Designing a minibinder against a TOG array regulator

An arginine sits in a loop between two helices of the target, the centre of a polar patch beside a long stretch of leucines and phenylalanines. The target is TOG array regulator of axonemal microtubules protein 1-like, from Clupeocephala, possibly just one domain of it. All structures and binding changes here are computed, not measured.

The target sequence: MFLLFYLIGSLLFRHRNTAVRKSAAQHLERLVKVMGSSRLLSGKKDLTERFIHAICCLAVDCALEVRTHARNTLAFLASHPNLIKMVERFVPQRDHITIKDIINKCQCRNV

The starting binder, with 84 residues and three helices: GEEEEEEEADIVDRIWDRAFRRLFSREFMRLLRRFIRAVERSFRSDDDDDDDLDAEIISLLNKLFKLIEKPLKAAKKAVRALLA

Each variant mutates the working design, the best binder so far. Mutated residues are always the binder's, and the partners they touch are the target's.

Ser42, in the second helix, hydrogen-bonds to target His15, and Ile58, in the third, rests on Ala19, Val20 and Ser23. Is Ser42 to Val with Ile58 to Ala affinity-enhancing, affinity-reducing or neutral? Strongly affinity-reducing, by prediction. No reliable pose emerges, perhaps because valine lacks the hydroxyl and alanine covers less surface.

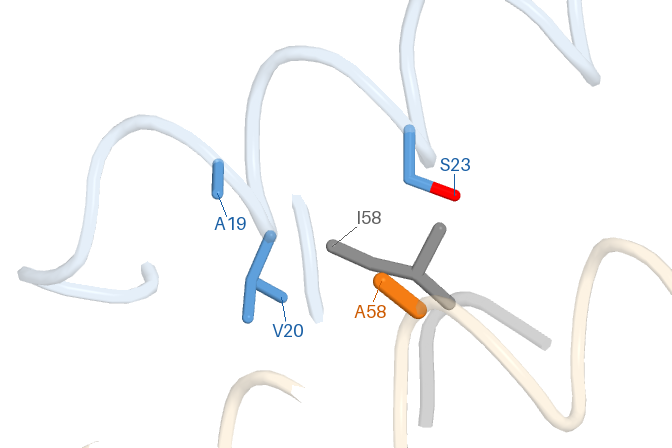
Ile58 to Ala by target Ala19, Val20 and Ser23, with the old side chain gray, the new orange and target residues blue. Each close-up shows one of several predicted models, with close polar atoms joined by dashes; some don't hold up in repeat predictions, and the text doesn't count them.

Leu23, in the first helix, has no lasting partner, while Ile58 lies against Ala19, Val20 and Ser23. Would Leu23 to Ser with Ile58 to Leu hurt the binder's grip? No, the predicted grip improves, and this becomes the working design. Ser23 of the binder grazes Met1, and Leu58 keeps Ala19 and Val20. Binder Ile57 gains Val20 and Asp54 pairs with target Arg16, suggesting that the third helix seats better, though neither mutation can be credited alone.

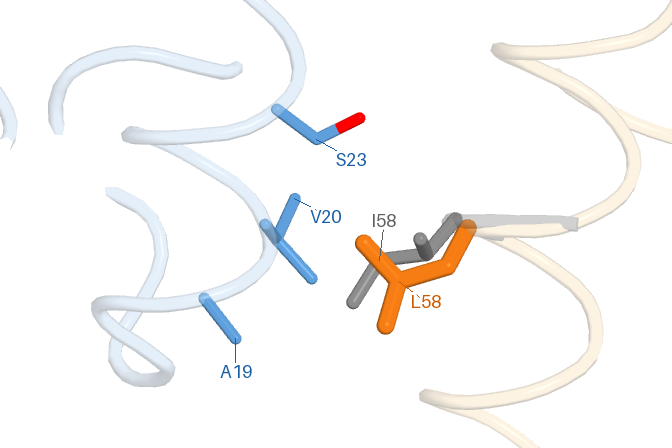
Ile58 to Leu by target Ala19, Val20 and Ser23.

Phe43 covers Leu11, Arg14 and His15, Ile57 touches Val20, and Glu69 forms a salt bridge with Arg30. True or false: Phe43 to Val, Ile57 to Val and Glu69 to Asp together change binding very little? False; predicted binding deteriorates sharply. Asp69 keeps the bridge, but Val43 loses its partners and Val57 hardly reaches, so lost nonpolar packing is the likelier cause.

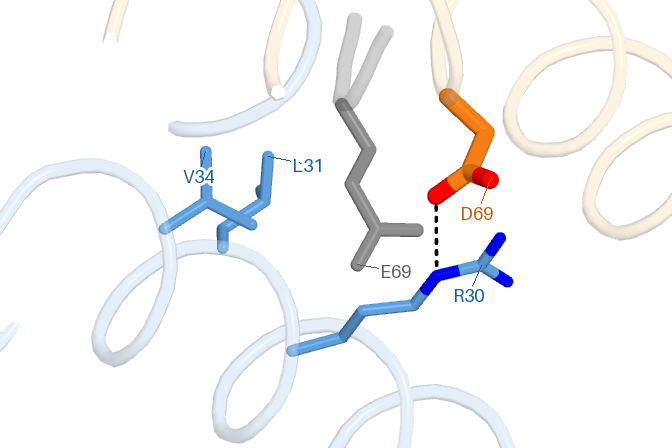
Glu69 to Asp by target Arg30, Leu31 and Val34.

Asp48, in a loop, brushes Arg16, and Leu72, in the third helix, sits on Leu31 and Met35. Would Asp48 to Glu with Leu72 to Ala outcompete the working design? No, it is predicted to lose badly. Glu48 behaves much as before, while Ala72 only grazes Val34, probably leaving a hydrophobic patch uncovered.

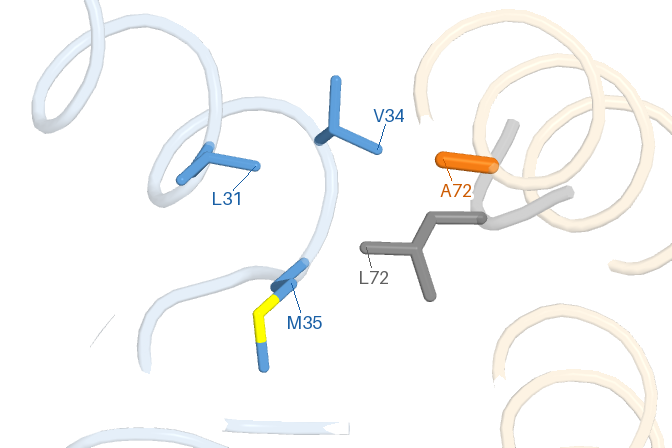
Leu72 to Ala by target Leu31, Val34 and Met35.

Phe20 touches Met1, Met35 and Leu47, and Phe65 nestles among Leu4, Phe5, Ile8, His27, Leu28 and Leu31. Suppose Phe20 to Leu and Phe65 to Leu were introduced: what would happen? Binding is expected to weaken greatly. Leu20 keeps only Met1 and Leu65 only His27, so leucine seems too small to replace these rings.

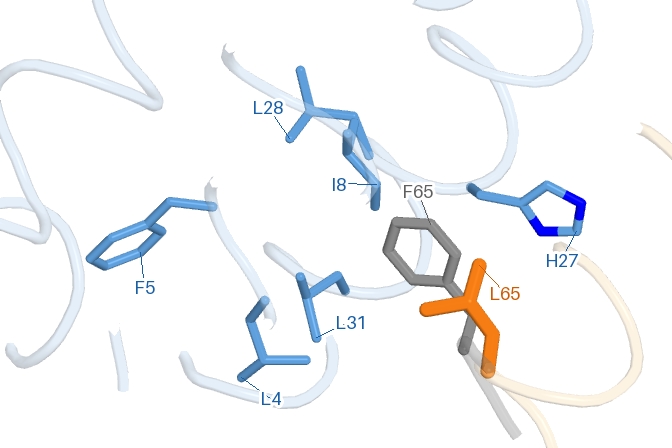
Phe65 to Leu by target Leu4, Phe5, Ile8, His27, Leu28 and Leu31.

Asp13, in the first helix, pairs with Arg39, and Leu64, in the third, touches Leu4. How should Asp13 to Gly with Leu64 to Gln be categorised? As heavily affinity-reducing in the model. The salt bridge and the Leu4 contact both vanish, and glycine may also loosen the helix.

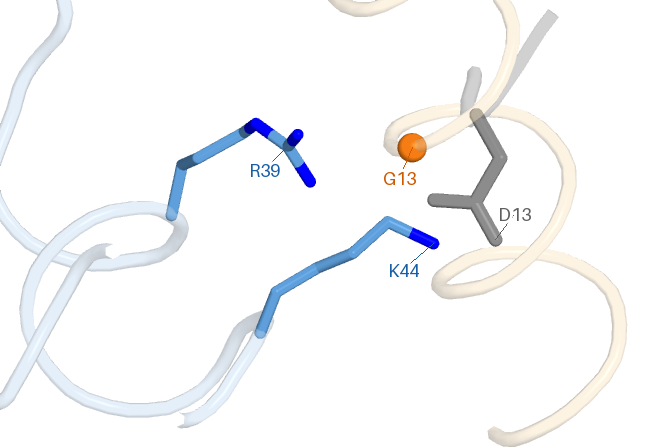
Asp13 to Gly by target Arg39 and Lys44.

Phe43 lies across Leu11, Arg14 and His15, while Lys66 has no regular partner. Would Phe43 to Glu with Lys66 to Ala hurt the grip? Yes, the computed grip is far weaker. Glu43 merely skims Leu11 and Arg16, and Ala66 stays clear. Despite the nearby arginines, this spot appears to favor a ring over a negative charge.

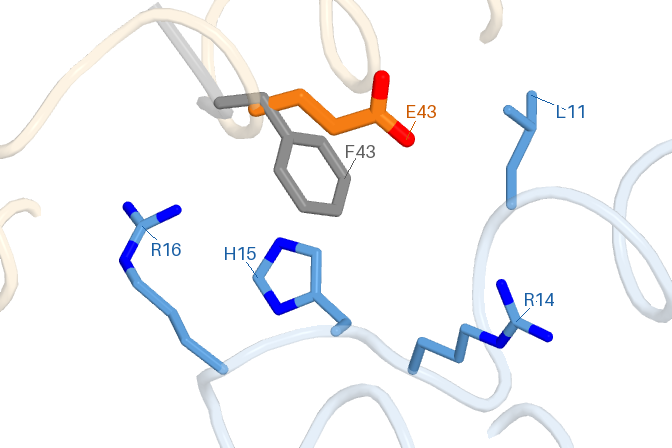
Phe43 to Glu by target Leu11, Arg14, His15 and Arg16.

Asp13 bridges to Arg39, and Leu32, in the second helix, meets Leu3 and Leu4. Is it true that Asp13 to Tyr with Leu32 to Arg makes little difference? No; predicted binding falls steeply. Tyr13 cannot form the salt bridge, and Arg32 only brushes Leu3 and Leu7, presumably a poor setting for a charge.

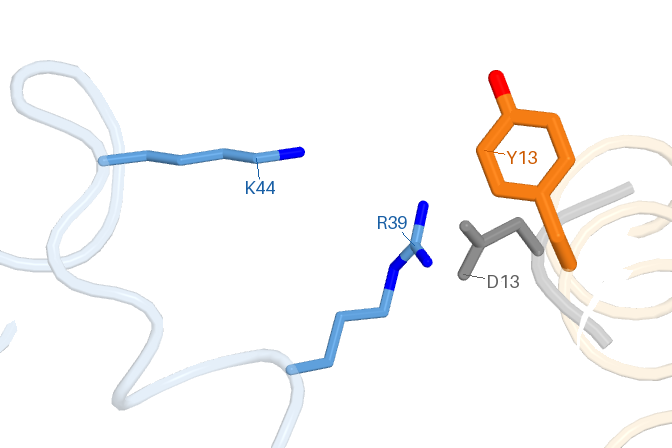
Asp13 to Tyr by target Arg39 and Lys44.

Ser42 bonds to His15, Asp48 grazes Arg16, and Lys76 bonds to the backbone of Lys33 and Val34. Would Ser42 to Val, Asp48 to Ala and Lys76 to Arg together outcompete the working design? No, the prediction has them losing heavily, with no trustworthy pose. Both variants carrying Val42 end this way, which casts suspicion on it without isolating it.

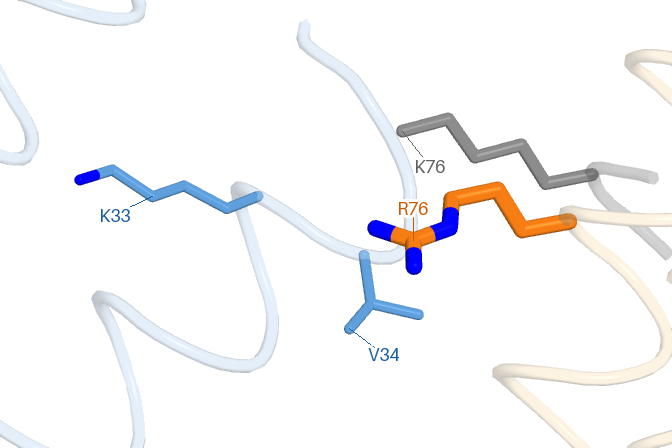
Lys76 to Arg by target Lys33 and Val34.

Asp13 pairs with Arg39, Asp49 with Arg16, and Lys76 with the backbone of Lys33 and Val34. What would follow from Asp13 to Glu, Asp49 to Trp and Lys76 to Glu? Much weaker predicted binding. Trp49 trades its salt bridge for contact with Asn17, and Glu76 drops the backbone bonds. Glu13 scarcely touches Arg39 despite keeping its charge, so length may matter there too.

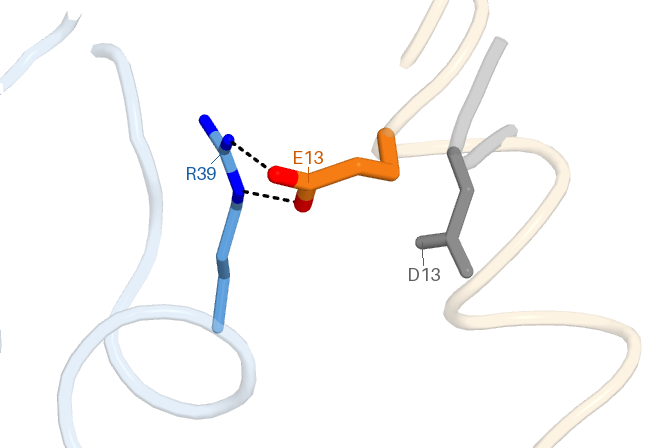
Asp13 to Glu by target Arg39, with the old binder laid onto the new pose.

Phe20 contacts Met1, Met35 and Leu47; in the loop, Ser45 has no steady partner and Asp48 skims Arg16. Are Phe20 to Trp, Ser45 to Asn and Asp48 to Glu together enhancing, reducing or neutral? Affinity-enhancing, as modelled, and all are carried forward. Trp20 spreads over Phe2, Phe5, Met35, Leu47 and Phe51, while the loop positions change little. The larger ring probably fills this hydrophobic pocket better, though it is not tested alone.

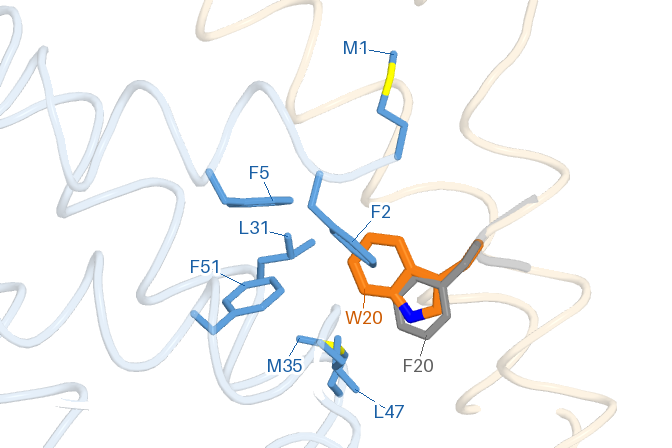
Phe20 to Trp by target Met1, Phe2, Phe5, Leu31, Met35, Leu47 and Phe51.

Along the second helix, Leu32 touches Leu4, Ile36 touches Leu3 and Leu7, and Ser42 bonds to His15. Would Leu32 to Gly, Ile36 to Gln and Ser42 to Lys hurt the grip? Yes, severely, by prediction. No dependable pose remains to inspect, but stripping nonpolar surface and placing lysine near the target's arginines could both contribute.

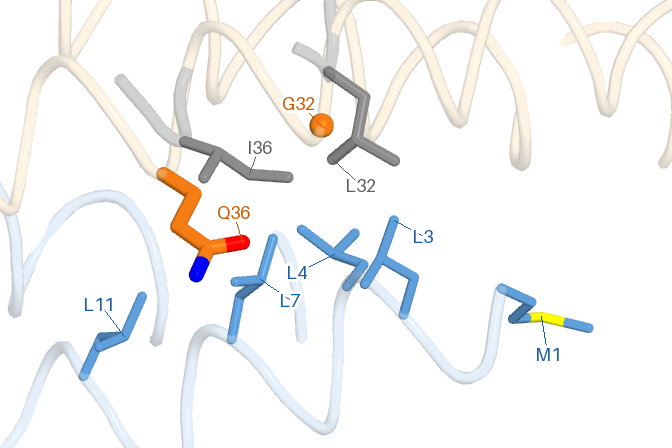
Ile36 to Gln and Leu32 to Gly by target Met1, Leu3, Leu4, Leu7 and Leu11.

Asp13 pairs with Arg39, Ile36 meets Leu3 and Leu7, and Asp54 bridges to Arg16 while hydrogen-bonding to Asn17. True or false: Asp13 to Gln, Ile36 to Met and Asp54 to Trp barely alter binding? False; predicted binding drops drastically, and the binder cannot be placed with confidence. Removing acids opposite both arginines is a plausible reason.

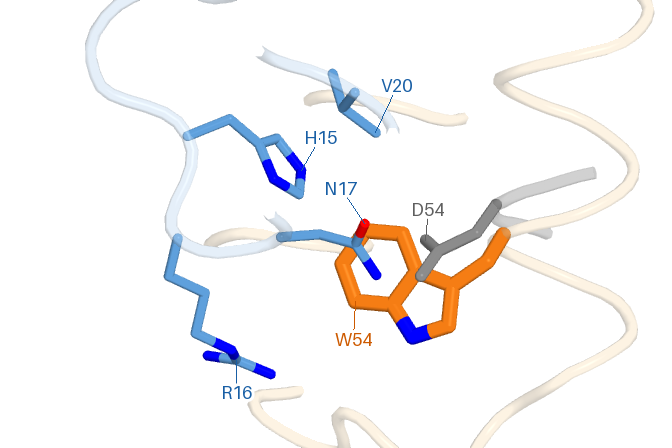
Asp54 to Trp by target His15, Arg16, Asn17 and Val20.

Asp54 holds Arg16 and Asn17, and Ile68, also in the third helix, rests on Phe5 and Leu31. Would Asp54 to Ser with Ile68 to Phe beat the working design? No, it is expected to trail far behind. Ser54 keeps the Asn17 bond but not the salt bridge, Phe68 loses Phe5, and binder Trp20 slips off Met35 and Leu47. Lost charge and an ill-fitting ring may share the blame.

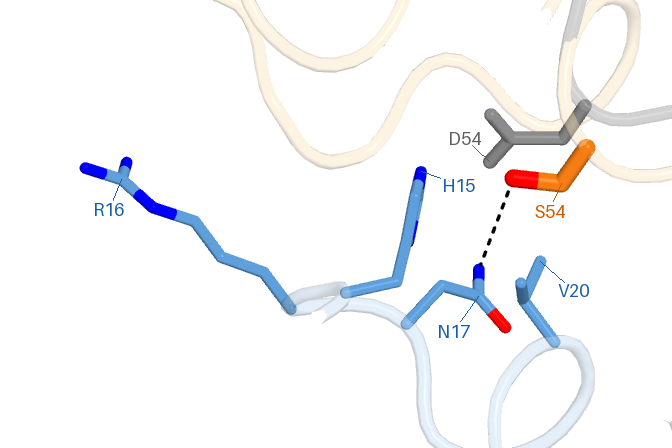
Asp54 to Ser by target His15, Arg16, Asn17 and Val20.

Val12 just reaches Arg39, and Leu32 leans on Leu4. Suppose the binder took Val12 to Ala and Leu32 to Pro: how would it fare? Its computed binding would weaken markedly. Ala12 loses touch, Pro32 shifts to Leu3, and binder Phe35 also leaves Leu4. Proline, lacking a backbone amide hydrogen, likely disturbs the helix as well.

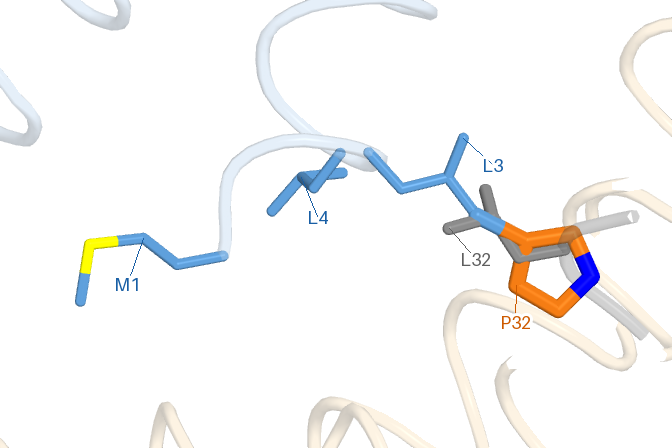
Leu32 to Pro by target Met1, Leu3 and Leu4.

Leu32 sits on Leu4, and Asp50, in the loop, brushes Arg16. Which category fits Leu32 to Lys with Asp50 to Glu? Affinity-reducing, by a wide predicted margin. Glu50 gains a salt bridge with Arg16, but Lys32 moves to Leu3 and binder Trp20 loses Leu47 and Phe51. The new bridge apparently cannot repay the lost hydrophobic packing.

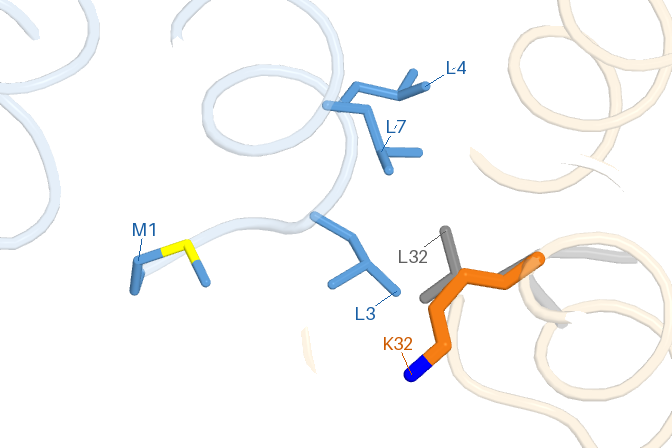
Leu32 to Lys by target Met1, Leu3, Leu4 and Leu7.

Ile36 touches Leu3 and Leu7, while Lys76 bonds to the backbone of Lys33 and rests on Val34. Would Ile36 to Ala with Lys76 to Ala hurt the grip? No, the modelled grip improves, giving a new working design. Ala36 only grazes Leu7 and Ala76 only Val34, though binder Phe28 gains Leu4. The contacts do not really explain the gain; alanine's liking for helices may help.

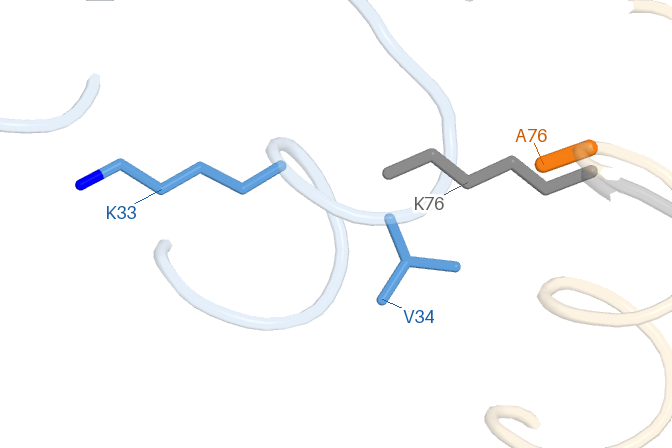
Lys76 to Ala by target Lys33 and Val34.

Phe43 covers Leu11, Arg14 and His15, Leu61 touches Leu12, and Phe65 fills the pocket between Leu4 and Leu31. Is binding nearly unchanged by Phe43 to Asp, Leu61 to Phe and Phe65 to Met? No, it is predicted to deteriorate greatly. Phe61 adds Ile8, Ser23, Ala24 and His27, but Asp43 barely meets Leu11 and Met65 keeps only His27 and Leu31. Losing the original rings probably outweighs the new one.

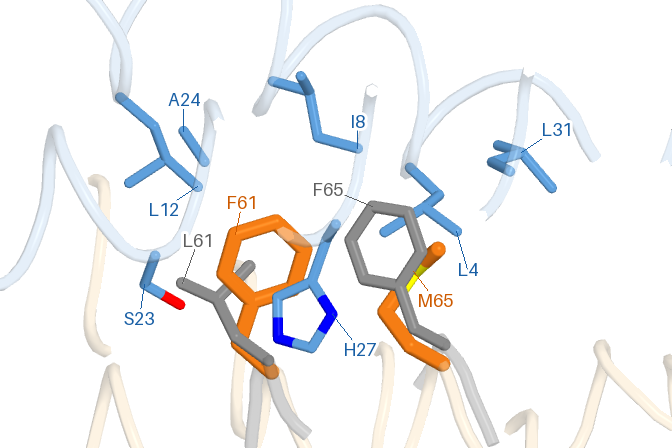
Leu61 to Phe and Phe65 to Met by target Leu4, Ile8, Leu12, Ser23, Ala24, His27 and Leu31.

Binder Ser23 has no stable partner, Leu58 lies on Ala19 and Val20, and Leu61 on Leu12. Would Ser23 to Leu, Leu58 to Ile and Leu61 to Phe outcompete the working design? No, by prediction they lose decisively. Leu23 grazes Met1, Ile58 regains target Ser23, and Phe61 adds Phe5, Ala24 and His27, yet binder Asp54 loses its bridge to Arg16. Phe61 may wedge the helices out of position, but this variant also undoes an earlier favorable pair.

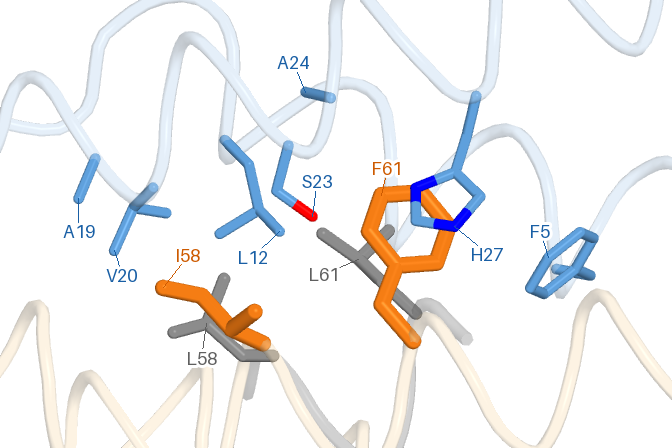
Leu61 to Phe and Leu58 to Ile by target Phe5, Leu12, Ala19, Val20, Ser23, Ala24 and His27.

The best design carries Phe20 to Trp, Leu23 to Ser, Ile36 to Ala, Ser45 to Asn, Asp48 to Glu, Ile58 to Leu and Lys76 to Ala. It has a confidently modelled interface and is predicted to bind far better than the start.

Its sequence: GEEEEEEEADIVDRIWDRAWRRSFSREFMRLLRRFARAVERSFRNDDEDDDDLDAEILSLLNKLFKLIEKPLKAAAKAVRALLA

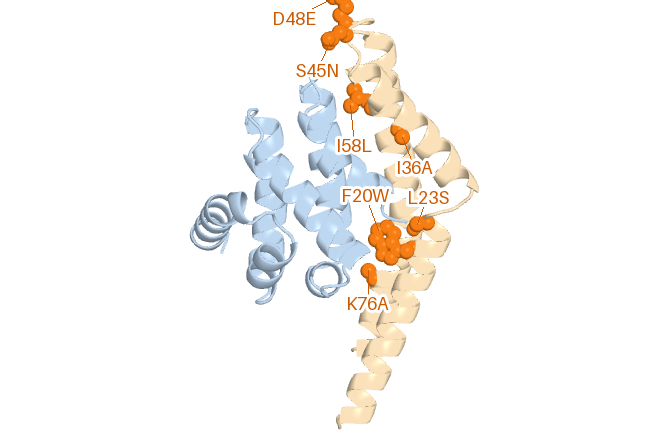
The final complex, with the target pale blue, the binder pale orange and the side chains that differ from the start as orange spheres.

The predictions favor a hydrophobic interface anchored by binder aromatics: Trp20 against target Phe2, Phe5, Met35, Leu47 and Phe51, Phe43 over Leu11, Arg14 and His15, and Phe65 between Leu4 and Leu31. Aliphatic side chains suit binder positions 32, 58, 61, 64, 68 and 72, while alanine suffices at 36 and 76. At the polar edges they favor binder Asp13 facing Arg39, Asp49 and Asp54 facing Arg16, and a small hydroxyl at 42 for His15.

Since mutations always came in groups, each preference is an inference. The predictions argue against shrinking the aromatic anchors, removing those aspartates, putting charge, glycine or proline at binder position 32, and enlarging 61 or 68 to phenylalanine.